Editing a nanobody against ribonuclease P protein component 3

The surface this nanobody covered on Thermococcus kodakarensis ribonuclease P protein component 3 was a helical stretch near the C-terminus, rich in aromatic and basic side chains, together with the neighbouring loops. All structures and binding outcomes here were predicted by computation, and none came from an assay.

Target sequence: MSEEEVSFSRDYFVEMDVRDEEAHELASDWFDEVVFTKKLVLEDPPDWGSLKEELKELRGKYGKVALLLVTRKPSLIREVKSRNLKALLYVQGGDMRINRMAIESGVDALISPWFGRKDPGFDHTLAGMAARRGVAIGFSLSPLLNANPYGRAQILRFMMKTWQLVKKYRVPRFITSSAESRWEVRGPRDLMSLGINIGMEIPEARASLNFYPRTIVWKL

Starting nanobody: QVQLQESGGGLVQPGGSLRLSCAASGFIFEDSAMSWVRQAPGEGREWVSSILVANGITYYADSVKGRFTIARDNVKNTLYLLMDSLKSDDTAVYYCARLDKLTGDVSWGQGTQVTVSS

In silico complex, binder last:
Amino acid sequence: MSEEEVSFSRDYFVEMDVRDEEAHELASDWFDEVVFTKKLVLEDPPDWGSLKEELKELRGKYGKVALLLVTRKPSLIREVKSRNLKALLYVQGGDMRINRMAIESGVDALISPWFGRKDPGFDHTLAGMAARRGVAIGFSLSPLLNANPYGRAQILRFMMKTWQLVKKYRVPRFITSSAESRWEVRGPRDLMSLGINIGMEIPEARASLNFYPRTIVWKL
Amino acid sequence: QVQLQESGGGLVQPGGSLRLSCAASGFIFEDSAMSWVRQAPGEGREWVSSILVANGITYYADSVKGRFTIARDNVKNTLYLLMDSLKSDDTAVYYCARLDKLTGDVSWGQGTQVTVSS
């Protein structure tokens, strides 16, 4: 392929968080890389042998895999991080103890720190720590798709406030559908529009789908 | 035009140390993620370490954590890899790579050979 055929910098887009097989297939038509995410809801440590075997099978099928930890116990974040799991580690944000522990533990991403909250769940202290530890903040579209108008406005306001901190401290970040079904998948242009709506400039939104995602997936 | 030139490779004994350099030109250094990637004979390329140049955030492969340090010099537009406690498994050609924040383009250097042998 010649330089002229490349048509000047076709954007390279990465979907960091797709939680469903059909959603992964659809996203693969629109994105250059797609991370398949296994959601793991824990109140107690899992059978680590079984989890490792399942992740091995998922890596064989999808290539790039993430584990989304959903828990009320901060100690489980540290415990999962301490295992030698060959997947990105995401933590579902919301609970302040969980948000803090995810960042302190150096997970690959904290997803939606505002989730289920009446505030952003993220502040200057956490932003500074996230930047130092290299913990990315994930901005998920799926909760907006499922919210009523009042909930949607509140989520957008928290995303805007969080973006201001992420920008100020130069925290790694990405925008994702977090799709749990094929119906929640969105193309790169639609995800960039979310970034613009929460206050990103076009290059900043593009970096949230290209630059930062690529630096994270290189670890795989 | 992006140019990346690695240097500092060579022959070293197990347990030894080496510093690789990557001189960079033709782009805004701060708009980059810079990486070291290595390739052993008969193997695929293995990511080693990355740095987000603007803010200094670093990432390391598990196989090199605690032994290797990635660094940059924004005045000289140079990327470094400090390698300590070298093992025979570290023998490879080491490539410098640059990811452009604005376009997403990836550029590669020509590589420098590191050989760890008694």

Residues are numbered sequentially along each chain, with no antibody scheme. At the start, the binder's CDR1 lay against target F211 and W218, its CDR2 stretched from the helical surface to target loop residues G134, R170 and P172, and its CDR3 covered target A207, F211, R214 and W218.

1. With S35L, predicted binding to the target rose slightly. This CDR1 serine had rested against target W218, and the leucine kept the same partner. A larger, nonpolar side chain probably suited the indole ring better than a small hydroxyl did. This candidate became the current lead.

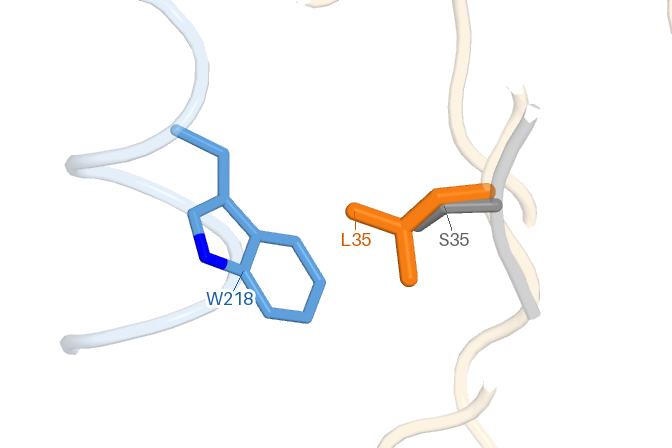
S35L beside target W218, with the old side chain in gray, the new one in orange and the target in blue. Only one of the repeated predictions is pictured each time, with dashes for its possible hydrogen bonds; the text follows the consensus of the predictions, so the two can differ.

2. The binder with K101Y was predicted to outbind the current lead. In CDR3, the lysine had leaned on target F211. The tyrosine kept that contact, reached target A207 and Y212, and hydrogen-bonded to target R173. A neutral ring with a polar tip plausibly fitted this aromatic patch and its neighbouring arginine better than a positive charge. The lead now carried S35L/K101Y.

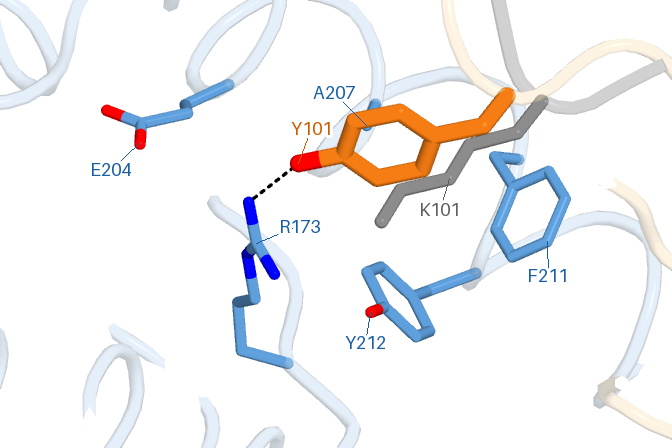
K101Y with target R173, A207, F211 and Y212.

3. Relative to the current lead, L99I made the modelled interaction weaker. The CDR3 leucine had spanned target F211, R214 and W218, whereas the isoleucine held only F211, presumably because its branch sat closer to the backbone. New framework contacts, including a salt bridge from binder R45 to target E4, did not compensate, and the leucine stayed.

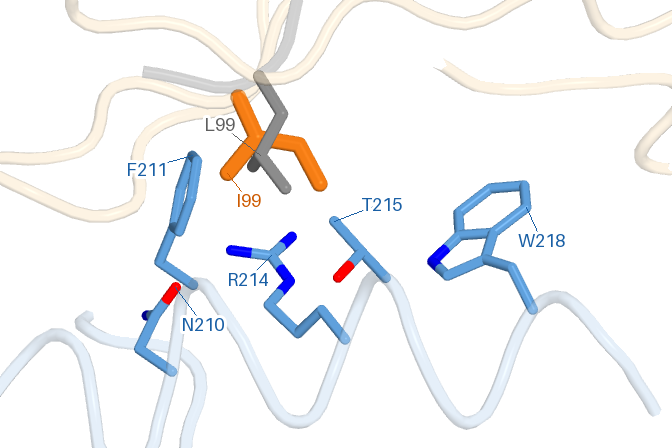
L99I with target F211, R214 and W218.

4. Introduced into the binder, A33V severely compromised the predicted affinity. This CDR1 alanine had sat against target F211. With valine, the binder could not be placed reliably, so there were no new contacts to interpret. The site may have lacked room for the extra methyl groups. Alanine was retained.

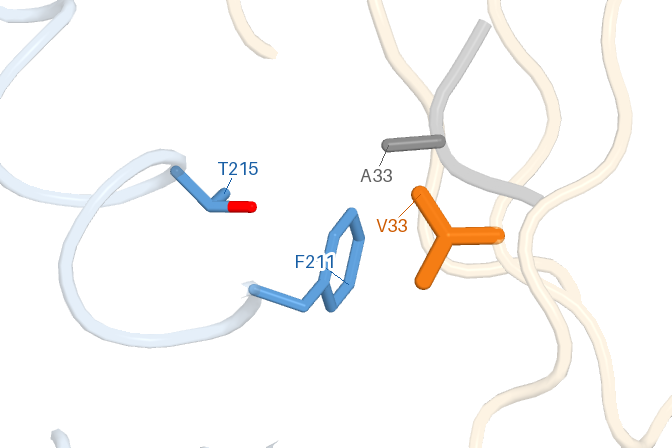
A33V near target F211 and T215.

5. Computed binding dropped with D100L. Both the CDR3 aspartate and its replacement only grazed target F211. Elsewhere, binder A33 and S50 gained contact with target W218, and the backbone of binder G104 hydrogen-bonded to target N210. These contacts did not explain the loss, and the edit was discarded.

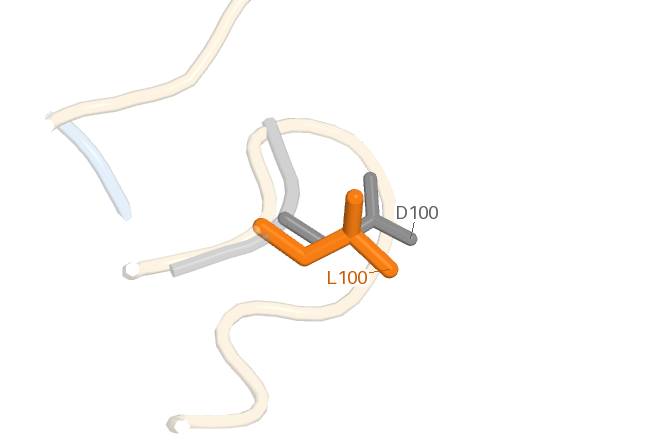
D100L, with no target residue near enough to be drawn.

6. The candidate with Y101I was predicted to underperform the current lead by a wide margin. Isoleucine still met target F211 and Y212, but gave up target A207 and the hydrogen bond to target R173. Binder G104 also lost its backbone hydrogen bond to target R214, although binder D105 gained a salt bridge to target R10. Hydrophobic contact alone apparently could not replace the tyrosine, which stayed.

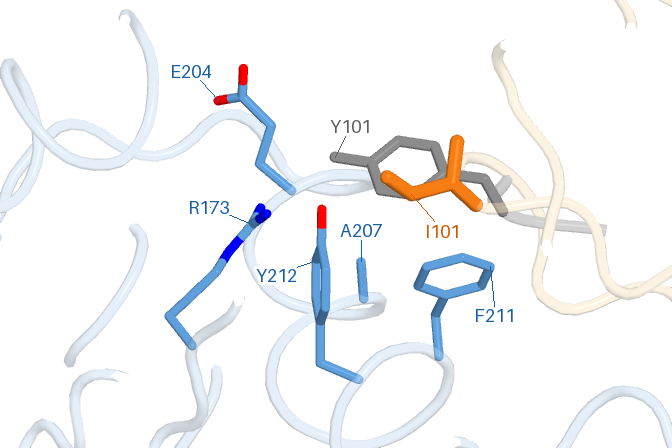
Y101I among target R173, A207, F211 and Y212.

7. Compared with the current lead, G104E weakened the predicted interaction. The glutamate preserved this CDR3 glycine's backbone hydrogen bond to target R214. It added a salt bridge to target R206, hydrogen bonds to target N210 and the backbone of target D11, and contact with target S9. The contacts alone did not account for the result, though stripping water from a carboxylate may have cost more than they returned. The edit was not kept.

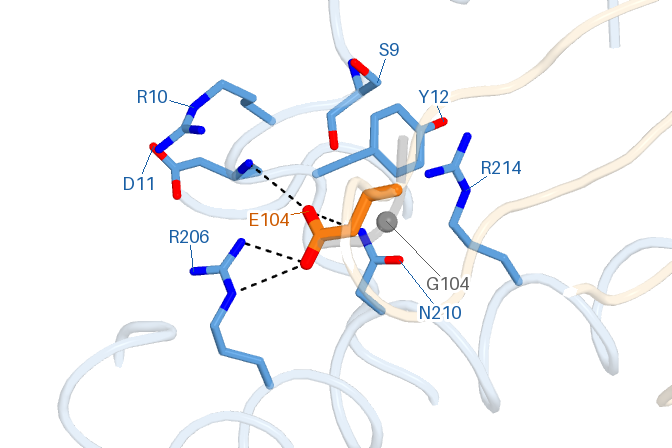
G104E with target S9, D11, R206, N210 and R214.

8. Placed in the binder, Y101V gave a lower expected affinity. Of the tyrosine's target partners, R173, A207, F211 and Y212, valine retained only F211. It was probably too short to cross the patch, and it had no hydroxyl to offer the arginine. Binder V106 and W108 picked up target F8, but the lead was unchanged.

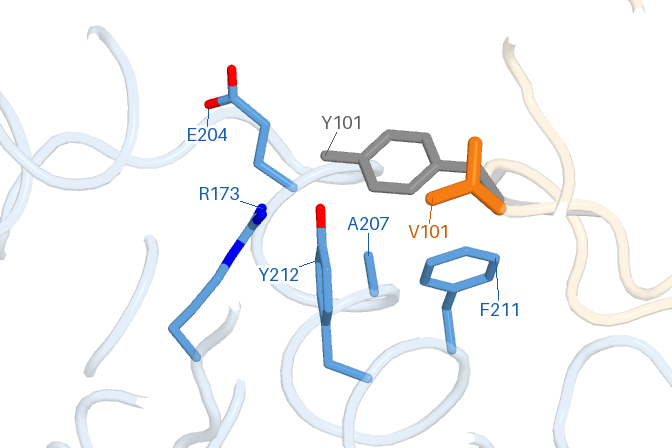
Y101V beside target R173, A207, F211 and Y212.

9. Given Y101M, predicted binding fell steeply. No dependable arrangement of the complex emerged, so the methionine's contacts could not be read. A flexible thioether supplies neither the flat ring that had met target F211 and Y212 nor a hydroxyl for target R173, which may have mattered. Tyrosine again remained.

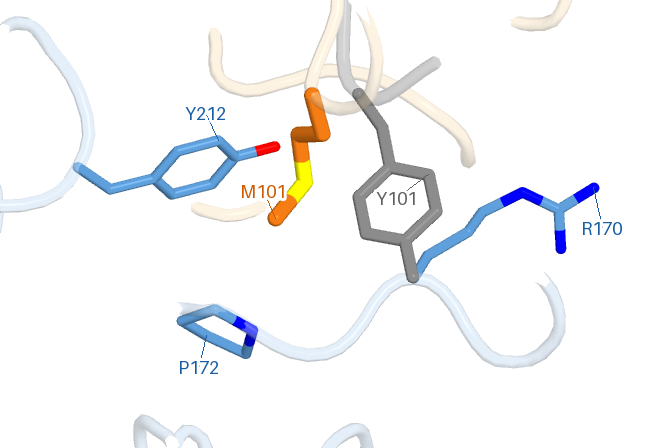
Y101M, with the old binder laid onto the new pose, near target R170, P172 and Y212.

10. The binder with V106W fell far short of the current lead in computed binding. The CDR3 valine had only brushed target R214, while the tryptophan lay against target F8, R214 and W218. Meanwhile, target R214 lost both its contact with binder L99 and its hydrogen bond to the backbone of binder G104. The bulky ring seemed to displace more useful interactions than it made, and valine was kept.

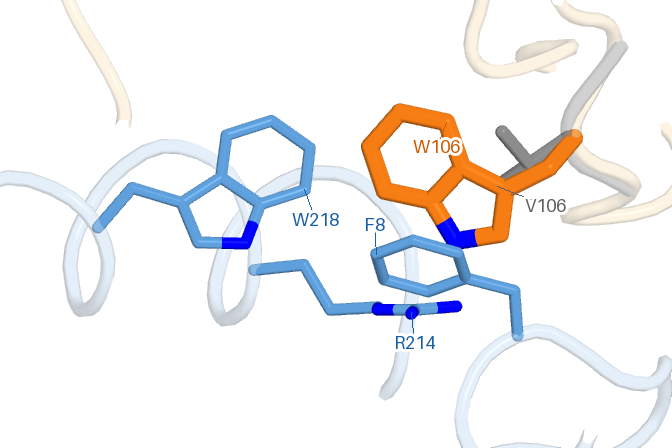
V106W with target F8, R214 and W218.

11. Relative to the current lead, L102E left the modelled interaction about as strong as before. The CDR3 leucine had made only glancing contact with target P203 and R206. The glutamate formed a salt bridge to that arginine, and its backbone hydrogen-bonded to target N210. At the rim of the interface, competition from water may have made such bonds worth little. The edit was not carried forward.

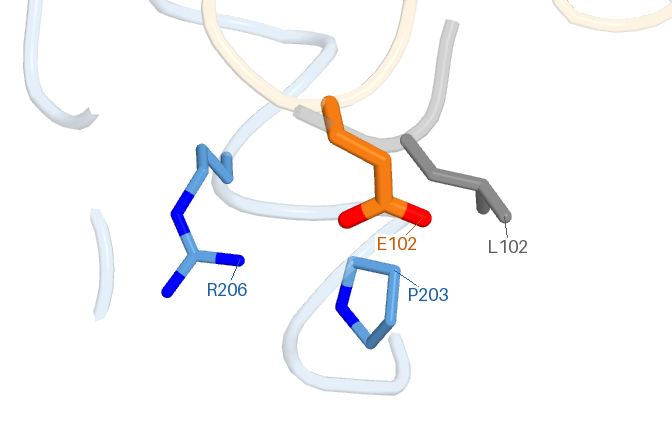
L102E near target P203 and R206.

12. Introduced into the current lead, the reversion L35S reduced the predicted affinity. The serine still touched target W218, but binder L99 lost that contact while binder V106 gained it. This agreed with the first candidate and suggested that leucine helped organise the nonpolar packing around the indole. Binder L35 stayed.

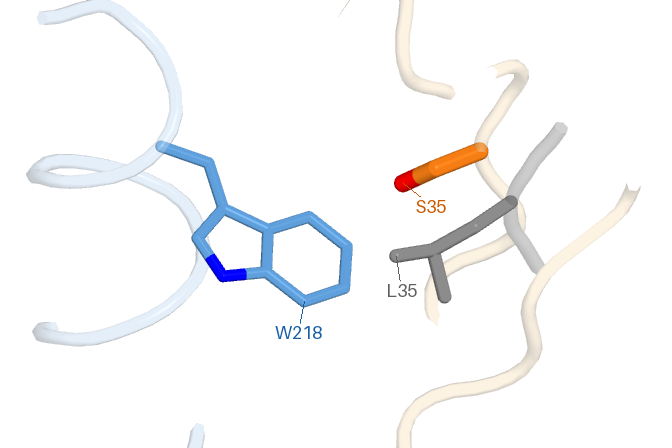
L35S beside target W218.

13. With G104N, predicted binding rose. The asparagine retained glycine's backbone hydrogen bond to target R214 and also settled against target N210 and R214, while binder A33 and S50 gained contact with target W218. Set beside the glutamate result, this suggested that the space suited a shorter, uncharged side chain. The current lead became S35L/K101Y/G104N.

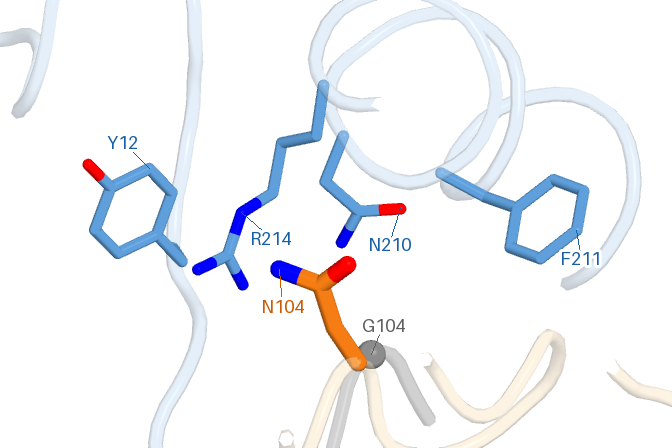
G104N with target Y12, N210, F211 and R214.

14. The binder with Y59R roughly matched the current lead in predicted binding. The arginine kept this CDR2 tyrosine's hydrogen bond to the backbone of target G134 but lost its packing against target G134 and K219. Binder L52 and I57 also shed contacts, while polar ones appeared, including a salt bridge from binder E30 to target R170. Gains and losses perhaps cancelled, and tyrosine was retained.

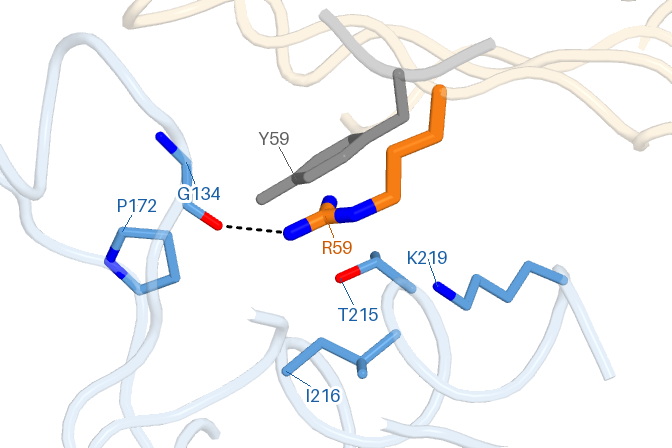
Y59R near target G134, P172 and K219.

15. Against the current lead, the reversion Y101K made the computed interaction weaker. The lysine touched target F211 and Y212 and hydrogen-bonded to the latter, but it brought a positive charge close to target R173, where tyrosine had made a hydrogen bond. Binder A33 and S50 also lost target W218, and binder L52 lost target F211. Repulsion and looser packing probably both contributed, and the edit was dropped.

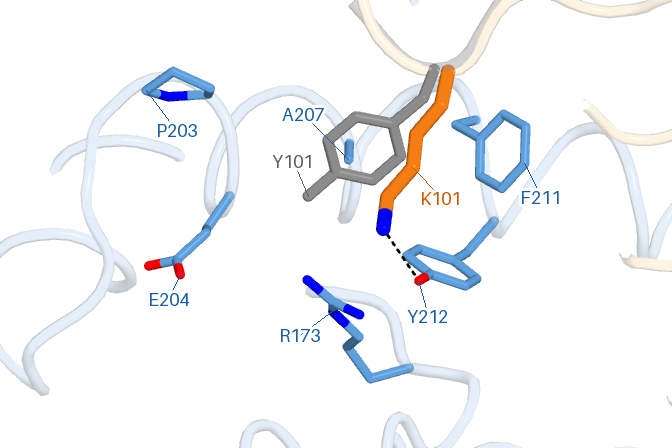
Y101K among target R173, A207, F211 and Y212.

The best design overall carried S35L/K101Y/G104N. It was predicted to bind far better than the starting nanobody, and its interface was modelled with confidence.

Final nanobody: QVQLQESGGGLVQPGGSLRLSCAASGFIFEDSAMLWVRQAPGEGREWVSSILVANGITYYADSVKGRFTIARDNVKNTLYLLMDSLKSDDTAVYYCARLDYLTNDVSWGQGTQVTVSS

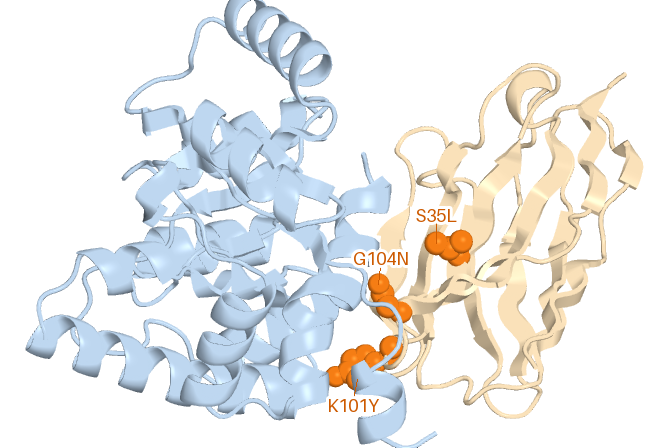
The whole final complex, with the target in pale blue, the binder in pale orange and the side chains that differ from the start as orange spheres.

The predictions favoured a binder that fitted closely around target F211 and W218, with a small alanine at binder position 33 and leucines at 35 and 99. At binder position 101, tyrosine surpassed lysine, isoleucine, valine and methionine, probably by combining aromatic packing with a hydrogen bond to target R173. At binder position 104, neutral asparagine did best, adding packing while preserving the backbone bond to target R214. Binder W47 and CDR2 completed the interface, although only position 59 was varied there, and it accepted tyrosine and arginine about equally.

The changes to avoid in the binder, on these predictions, were the beta-branched side chains tried at 33, 99 and 101, leucine at 100, glutamate at 104 and tryptophan at 106. Extra salt bridges did not accompany any predicted improvement. What this surface appeared to reward was uncharged side chains of the proper shape, added without disturbing the contacts around target F211, R214 and W218.